# Minibinder design against ribosomal RNA large subunit methyltransferase H

The target was ribosomal RNA large subunit methyltransferase H from Candidatus Saccharibacteria.

Target sequence: MLKNAIFRKIVYDRDMIKIIAGGKKHIPEIVGMISEYEKRLKKPFDVRWQFLEEKKLDEYLANWPFTGREFVILLDERGVNFKNSQIAEIMSREFNFGKEIVLIIGGAYGVTEEVRKKSDVVWSFSNLVFPHQLMRVMLIEQIYRTQEILHGGKYHHE

Starting binder: GDLSDSELYFLALRVVIKLLREAIQGDEEERRQAARSLKAMIEFYRERLEEEDDDDAEEYEEVLEELEELYEQAQAFLRRRRRRRRRRRR

In silico complex, binder last:
């Protein structure tokens, strides 16, 4: 019991980001780009991908698989257009609470209202709807930007 | 990697442009969505190019030129559709 609690704290300090993406794996055109960003990501900004077929994604989220250990960010054009510093502050705060950050990119037809209401934050890159594979590239670039803001990189946008 | 942060950013942006080029060649709905995305990106990068004395100005100019080219291709299709609709109404 006590050893498991200590071990959980150590393992949890390797916090990571999970991206749940509706649809197939990365298309060849973006695989190399995604890999380059992944190489540059360090704890806790390590990214794991979970790909679910669009109908499977809808079923998965309808059963709401999150137990409170996760902070769920939905990417949806109806969300908030956060500034880089705002999203960085959100992620830093939730990492400090020991949460895993889960980002959801819905399928071509989006997600249900119930999923949007259950998400902790709804984030919009733009008021525009983007092709799904494009969203993946934009998202991992934003995660890298967040890391650089929080780790004192050369990003000076304040 | 061997790429600087700036090089990686512009490479990622060109992948985005490639995907938008493919979307323009899709069905009408995909084309309309791509055109809206292109318009937003053009407005963003015009503002960025005007407001910053940026070492990457040449790269932003090349990106903007490609975005504008793609937007014109998408709009040409929409202008063709308007001419067809006007002729049918006569």
């Amino acid at each position: 019991m006590l050893k498991n609690a200590i071990f959980r704290k150590i393992v949890y300090d390797r916090d990571m980001i999970k991206i749940i993406a509706g649809g197939k794996k990365h298309i060849p055109e973006i695989v190399g780009m995604i890999s380059e960003y992944e190489k540059r990501l360090k704890k806790p900004f390590d990214v794991r991908w979970q790909f679910l077929e669009e109908k499977k994604l809808d079923e998965y989220l309808a059963n709401w698989p999150f137990t409170g250990r996760e902070f769920v960010i939905l990417l949806d054009e109806r969300g908030v257009n956060f500034k880089n510093s705002q999203i960085a502050e959100i992620m830093s705060r939730e990492f400090n609470f020991g949460k895993e950050i889960v980002l959801i990119i819905g399928g071509a037809y989006g997600v249900t209202e119930e999923v949007r209401k259950k998400s902790d934050v709804v984030w919009s890159f733009s008021n525009l709807v983007f092709p799904h594979q494009l969203m993946r590239v934009m998202l991992i670039e934003q995660i890298y930007r967040t890391q650089e803001i929080l780790h004192g990189g050369k990003y000076h946008h304040e | 990697g061997d790429l600087s942060d700036s090089e990686l950013y512009f490479l990622a942006l060109r992948v985005v442009i490639k995907l938008l080029r493919e979307a323009i060649q899709g069905d009408e709905e995909e084309r309309r969505q791509a055109a809206r995305s292109l318009k937003a990106m053009i407005e963003f990068y015009r503002e960025r190019l005007e407001e910053e004395d940026d070492d990457d100005a040449e790269e932003y100019e090349e990106v903007l030129e490609e975005l504008e080219e793609l937007y014109e291709q998408a709009q040409a299709f929409l202008r063709r559709r308007r001419r067809r609709r006007r002729r049918r109404r006569r």

All structures and binding outcomes here were computed, and none was measured.

## Helix 1 and the N-terminal loop

The D5P/R48Q design was scored against the starting binder, our first reference, and its predicted binding was better. In helix 1, D5 had formed a salt bridge with target R40 and a hydrogen bond with Y144, but lay near the like-charged E148. In a shifted pose, proline rested against target Y144 and Y155, and binder Y9 also reached Y155. Position 48, in helix 2, made no lasting contact either way. Trading charge repulsion for ring packing may have helped, although neither mutation was tested alone. Both were carried forward into the new reference.

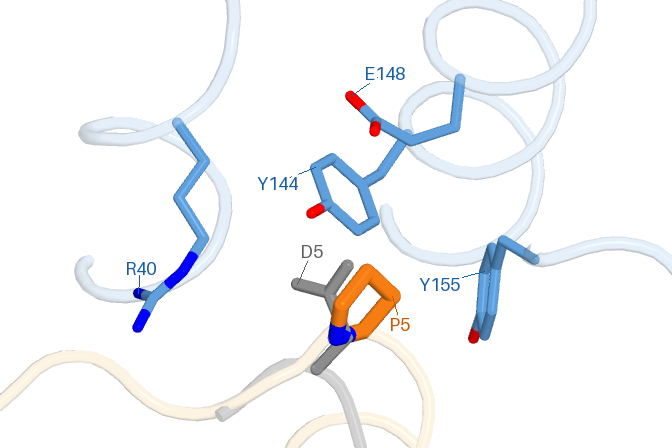
D5P is shown with the old side chain in gray, the new one in orange, and target R40, Y144, E148 and Y155 in blue. The close-ups each come from a single predicted structure, whose polar contacts are dashed; a bond that most other predictions lack is treated as absent in the text.

Benchmarked against that reference, L19I ranked lower for predicted binding. The helix 1 leucine had touched target I27, E29, I30 and L134, whereas isoleucine kept only I27 and E29. The pose moved, and binder Y9 lost target Y155. Branching nearer the backbone probably cost reach across this largely hydrophobic patch.

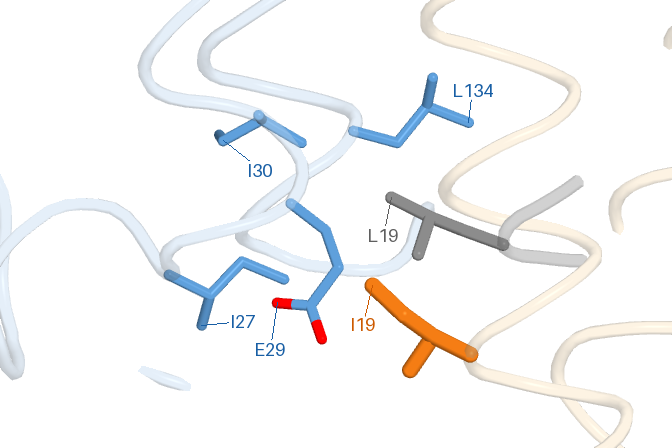
L19I is shown with target I27, E29, I30 and L134.

With L3I, modelled recognition of the target was poorer. L3, in the N-terminal loop, had only grazed target R40, while I3 made a backbone hydrogen bond to it. The binder shifted and gained other contacts, but its L8, Y9 and A12 lost packing against target R40, Y155 and Y37, respectively. Those losses may have outweighed the gains.

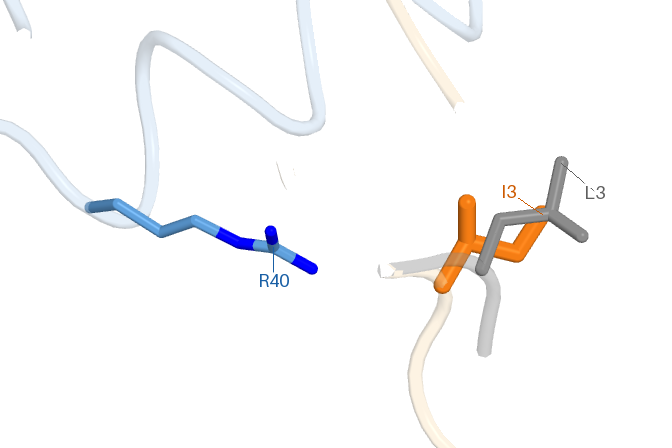
L3I is shown near target R40, with the old binder superposed on the new pose.

For Y9I/E52D, the prediction was weaker binding. In helix 1, Y9 had spanned target E141 and Y155, but isoleucine reached only E141. Loop residue 52, previously free, gained a salt bridge to target R145 in an altered pose. Losing the aromatic contact was a plausible cost, though the pair could not be separated.

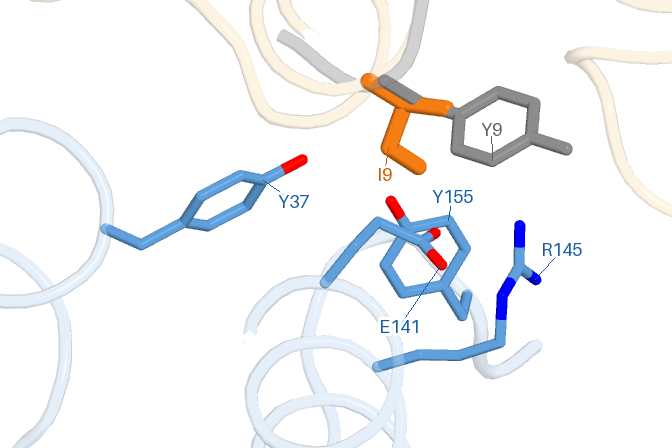
Y9I is shown with target Y37, E141, R145 and Y155.

S6H was judged far worse in predicted binding. The helix 1 serine had just brushed target Y155, and with histidine the complex could not be modelled reliably. The larger ring may not have fitted, but there were no dependable contacts to confirm that.

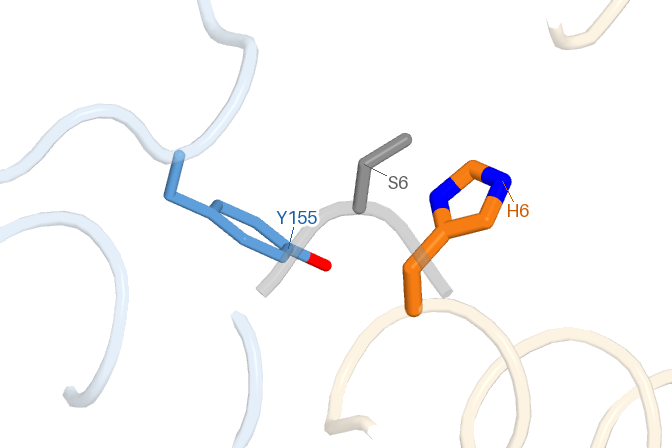
S6H is shown beside target Y155.

## Along the two binder helices

A40L ranked below the reference for computed binding. In helix 2, alanine had hardly met target N127. Leucine lay against target V129, and binder F44 picked up target L128. These added contacts did not explain the decline.

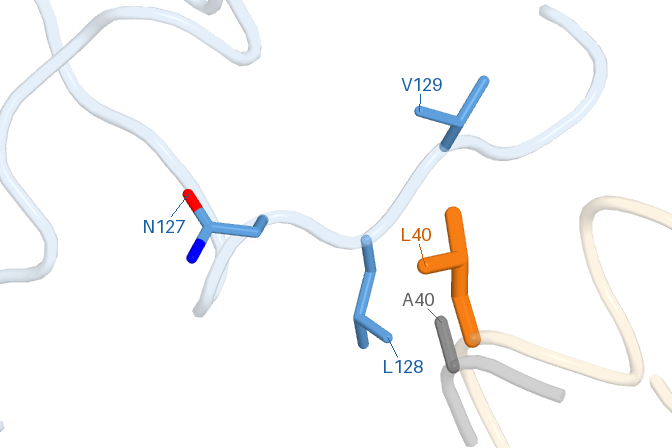
A40L is shown with target N127, L128 and V129.

In the V15I design, predicted recognition was poorer. This helix 1 residue kept target M33 and added E29, but binder Y9 lost target Y155 and binder A12 lost target Y37. Extra bulk on a β-branched side chain may have disturbed the seating of the helix.

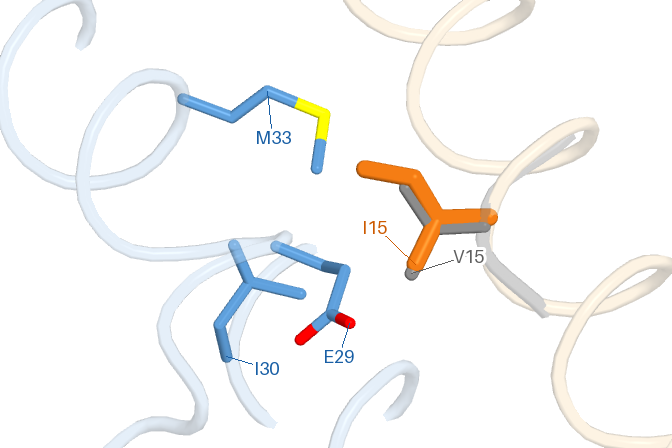
V15I is shown with target E29, I30 and M33, with the old binder superposed on the new pose.

The call for A12M was stronger predicted binding. Alanine in helix 1 had touched target M33 and Y37, and methionine extended this to M138 and E141. Binder L3 also regained its backbone hydrogen bond to target R40, and binder L8 its contact with target E36. The long, flexible side chain presumably filled space between the target helices. M12 joined the reference.

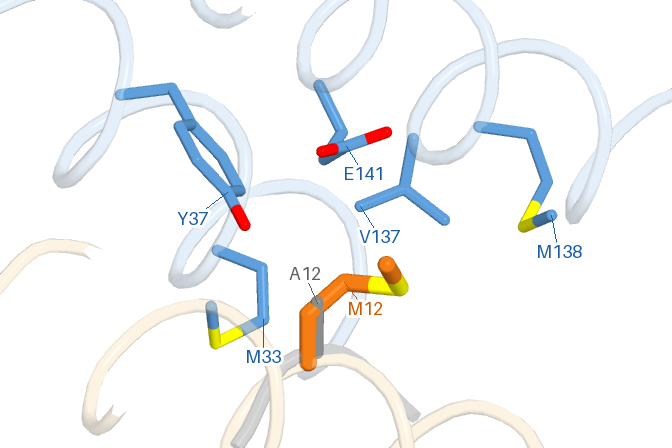
A12M is shown with target M33, Y37, V137, M138 and E141.

Scored against this reference, A40W was predicted to bind better. Where alanine had skimmed target S126 and V129, tryptophan lay along S126, N127, V129 and F130. Since leucine had fared worse than alanine, the broad, flat indole probably mattered more than added hydrophobicity alone. W40 was kept.

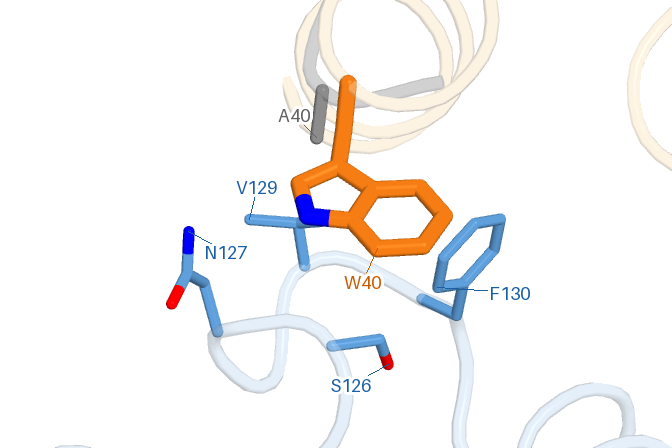
A40W is shown with target S126, N127, V129 and F130.

D2E/V15L ranked higher for predicted binding. In the N-terminal loop, D2 had scarcely reached target R40, but the longer glutamate formed a salt bridge with it. L15 kept target M33 and exchanged E29 for the hydrophobic I30. Binder M12 gained target V137, binder L19 traded target I27 and I30 for E29, and binder K18 lost its salt bridge to target E29. Leucine, branching farther out, may have fitted where isoleucine had not, but the gain could have come from either mutation. Both entered the reference.

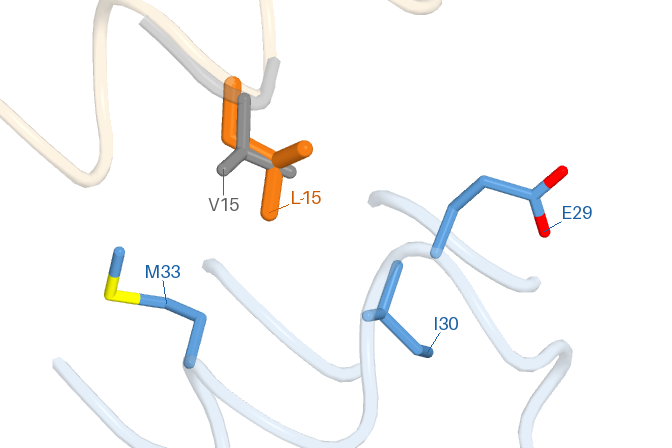
V15L is shown with target E29, I30 and M33.

## Around the target's F130 loop

With Q33E/S37G, modelled recognition fell below that of the reference. In helix 2, Q33 had hydrogen-bonded to the backbone of target F130 and lain against F130 and P131. Binder S37 had bonded to the backbone of target V129 and touched F130. Both replacements made only glancing contact, and binder W40 lost target N127. Glutamate and glycine lack side-chain hydrogen-bond donors, which probably hurt here, though their separate effects remained unknown.

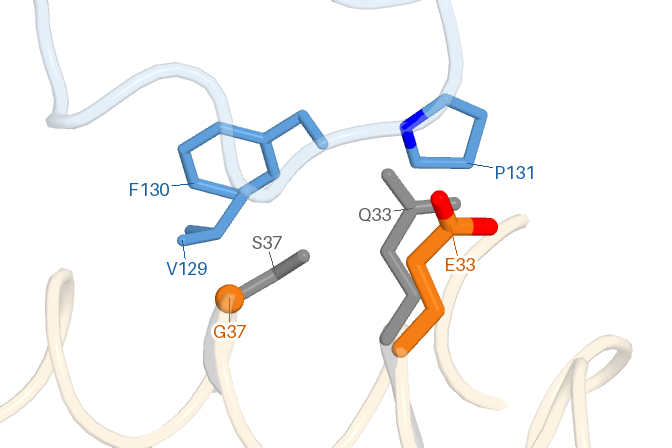
Q33E/S37G is shown with target V129, F130 and P131.

For L11K/W40A, the predicted call was worse. Lysine in helix 1 still lay against target M33, as leucine had, although binder L8 lost that contact. A40 touched only target L128, giving up the tryptophan's coverage of the loop, and binder Q33 lost its hydrogen bond. Removing the indole seemed the likelier cause, but this design could not establish that.

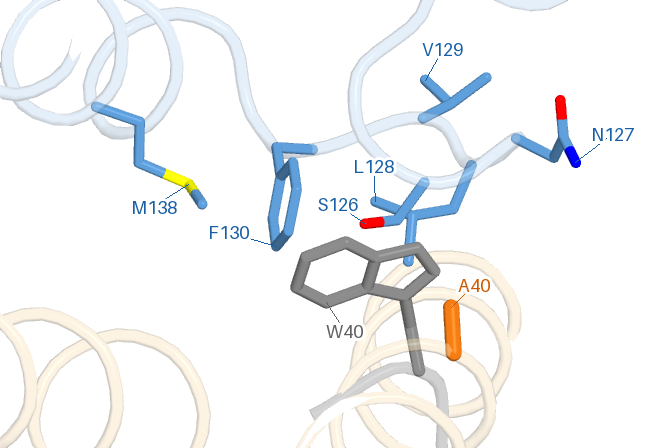
W40A is shown with target S126, N127, L128, V129, F130 and M138.

The computed binding of L20Q/M41A was judged far worse. L20, in helix 1, had rested on target P131 and L134, whereas glutamine only skirted F130 and P131. M41, in helix 2, had met target F130, and alanine made no lasting contact. Binder Q33 lost its hydrogen bond, and binder R36 lost target V129. Together, the mutations probably stripped away the hydrophobic support around the loop.

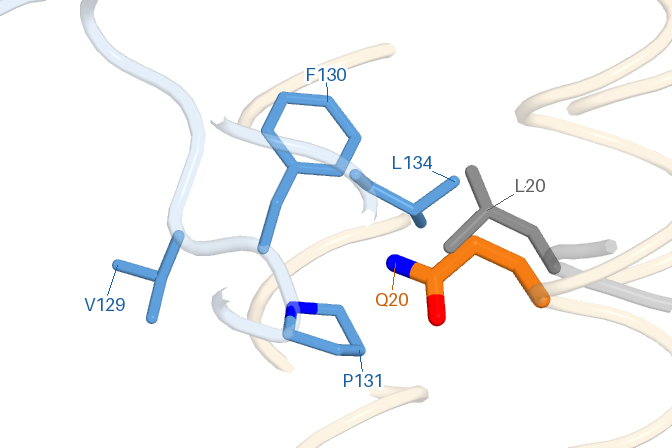
L20Q is shown with target V129, F130, P131 and L134.

E43Q ranked about equal to the reference for predicted binding. Neither side chain at this helix 2 position engaged the target consistently, so its charge apparently mattered little. The reference kept E43.

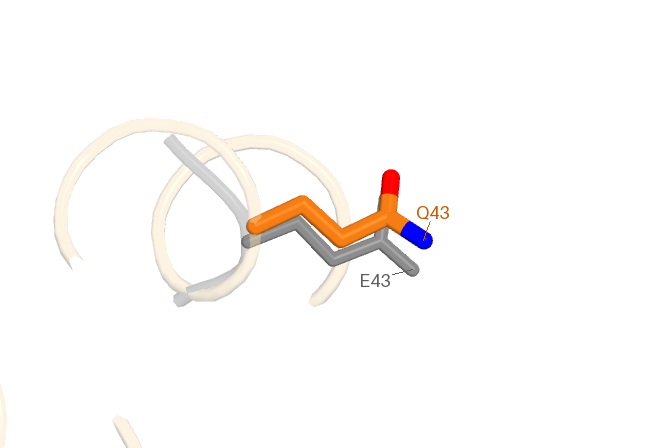
E43Q is shown, with no target residue near enough to draw.

With W40A alone, predicted recognition was poorer. Alanine again met only target L128 in place of S126, N127, V129 and F130, and binder Q33 again lost its bond to the target backbone. Removing tryptophan was therefore enough to lower the ranking, leaving the effect of L11K unresolved.

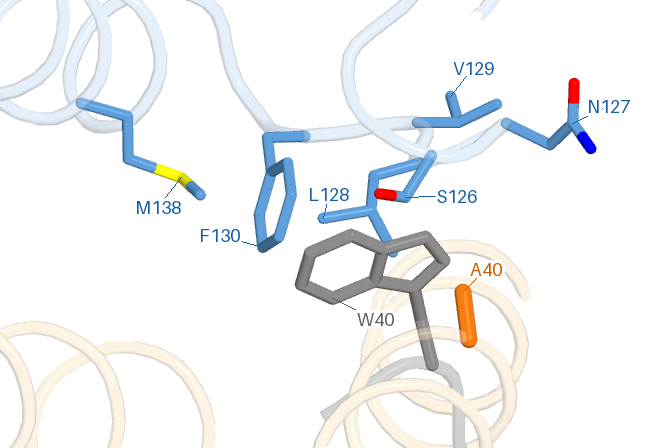
The single mutation W40A is shown with target S126, N127, L128, V129, F130 and M138.

## The whole interface

The best design carried D2E/D5P/A12M/V15L/A40W/R48Q. It was predicted to bind far better than the starting binder, with a confidently modelled interface.

Final binder: GELSPSELYFLMLRLVIKLLREAIQGDEEERRQAARSLKWMIEFYREQLEEEDDDDAEEYEEVLEELEELYEQAQAFLRRRRRRRRRRRR

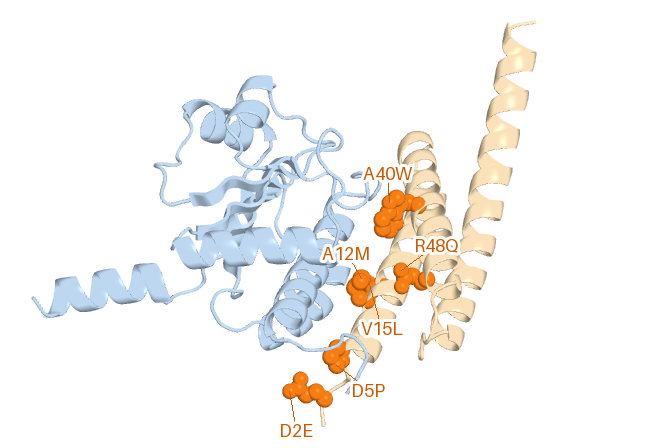
The final complex is shown with the target in pale blue, the binder in pale orange, and the mutated side chains as orange spheres.

Along the target's helices, the predictions favored a nonpolar face on helix 1. Binder L8, L11, M12 and L15 gathered around target M33, while binder V16, L19 and L20 covered target L134. The clearest preferences were a long, flexible side chain at 12 and leucine over isoleucine at 19. Binder P5 and Y9 near target Y155, binder E2 at target R40, and binder L15 were also favored, though on evidence from paired mutations.

At the target's F130 loop, the predictions favored a broad aromatic at binder position 40. Paired mutations also supported hydrogen-bond donors at 33 and 37 and sizeable hydrophobic residues at 20 and 41. They argued against histidine at 6, isoleucine at 3, 15 or 19, and alanine or leucine at 40.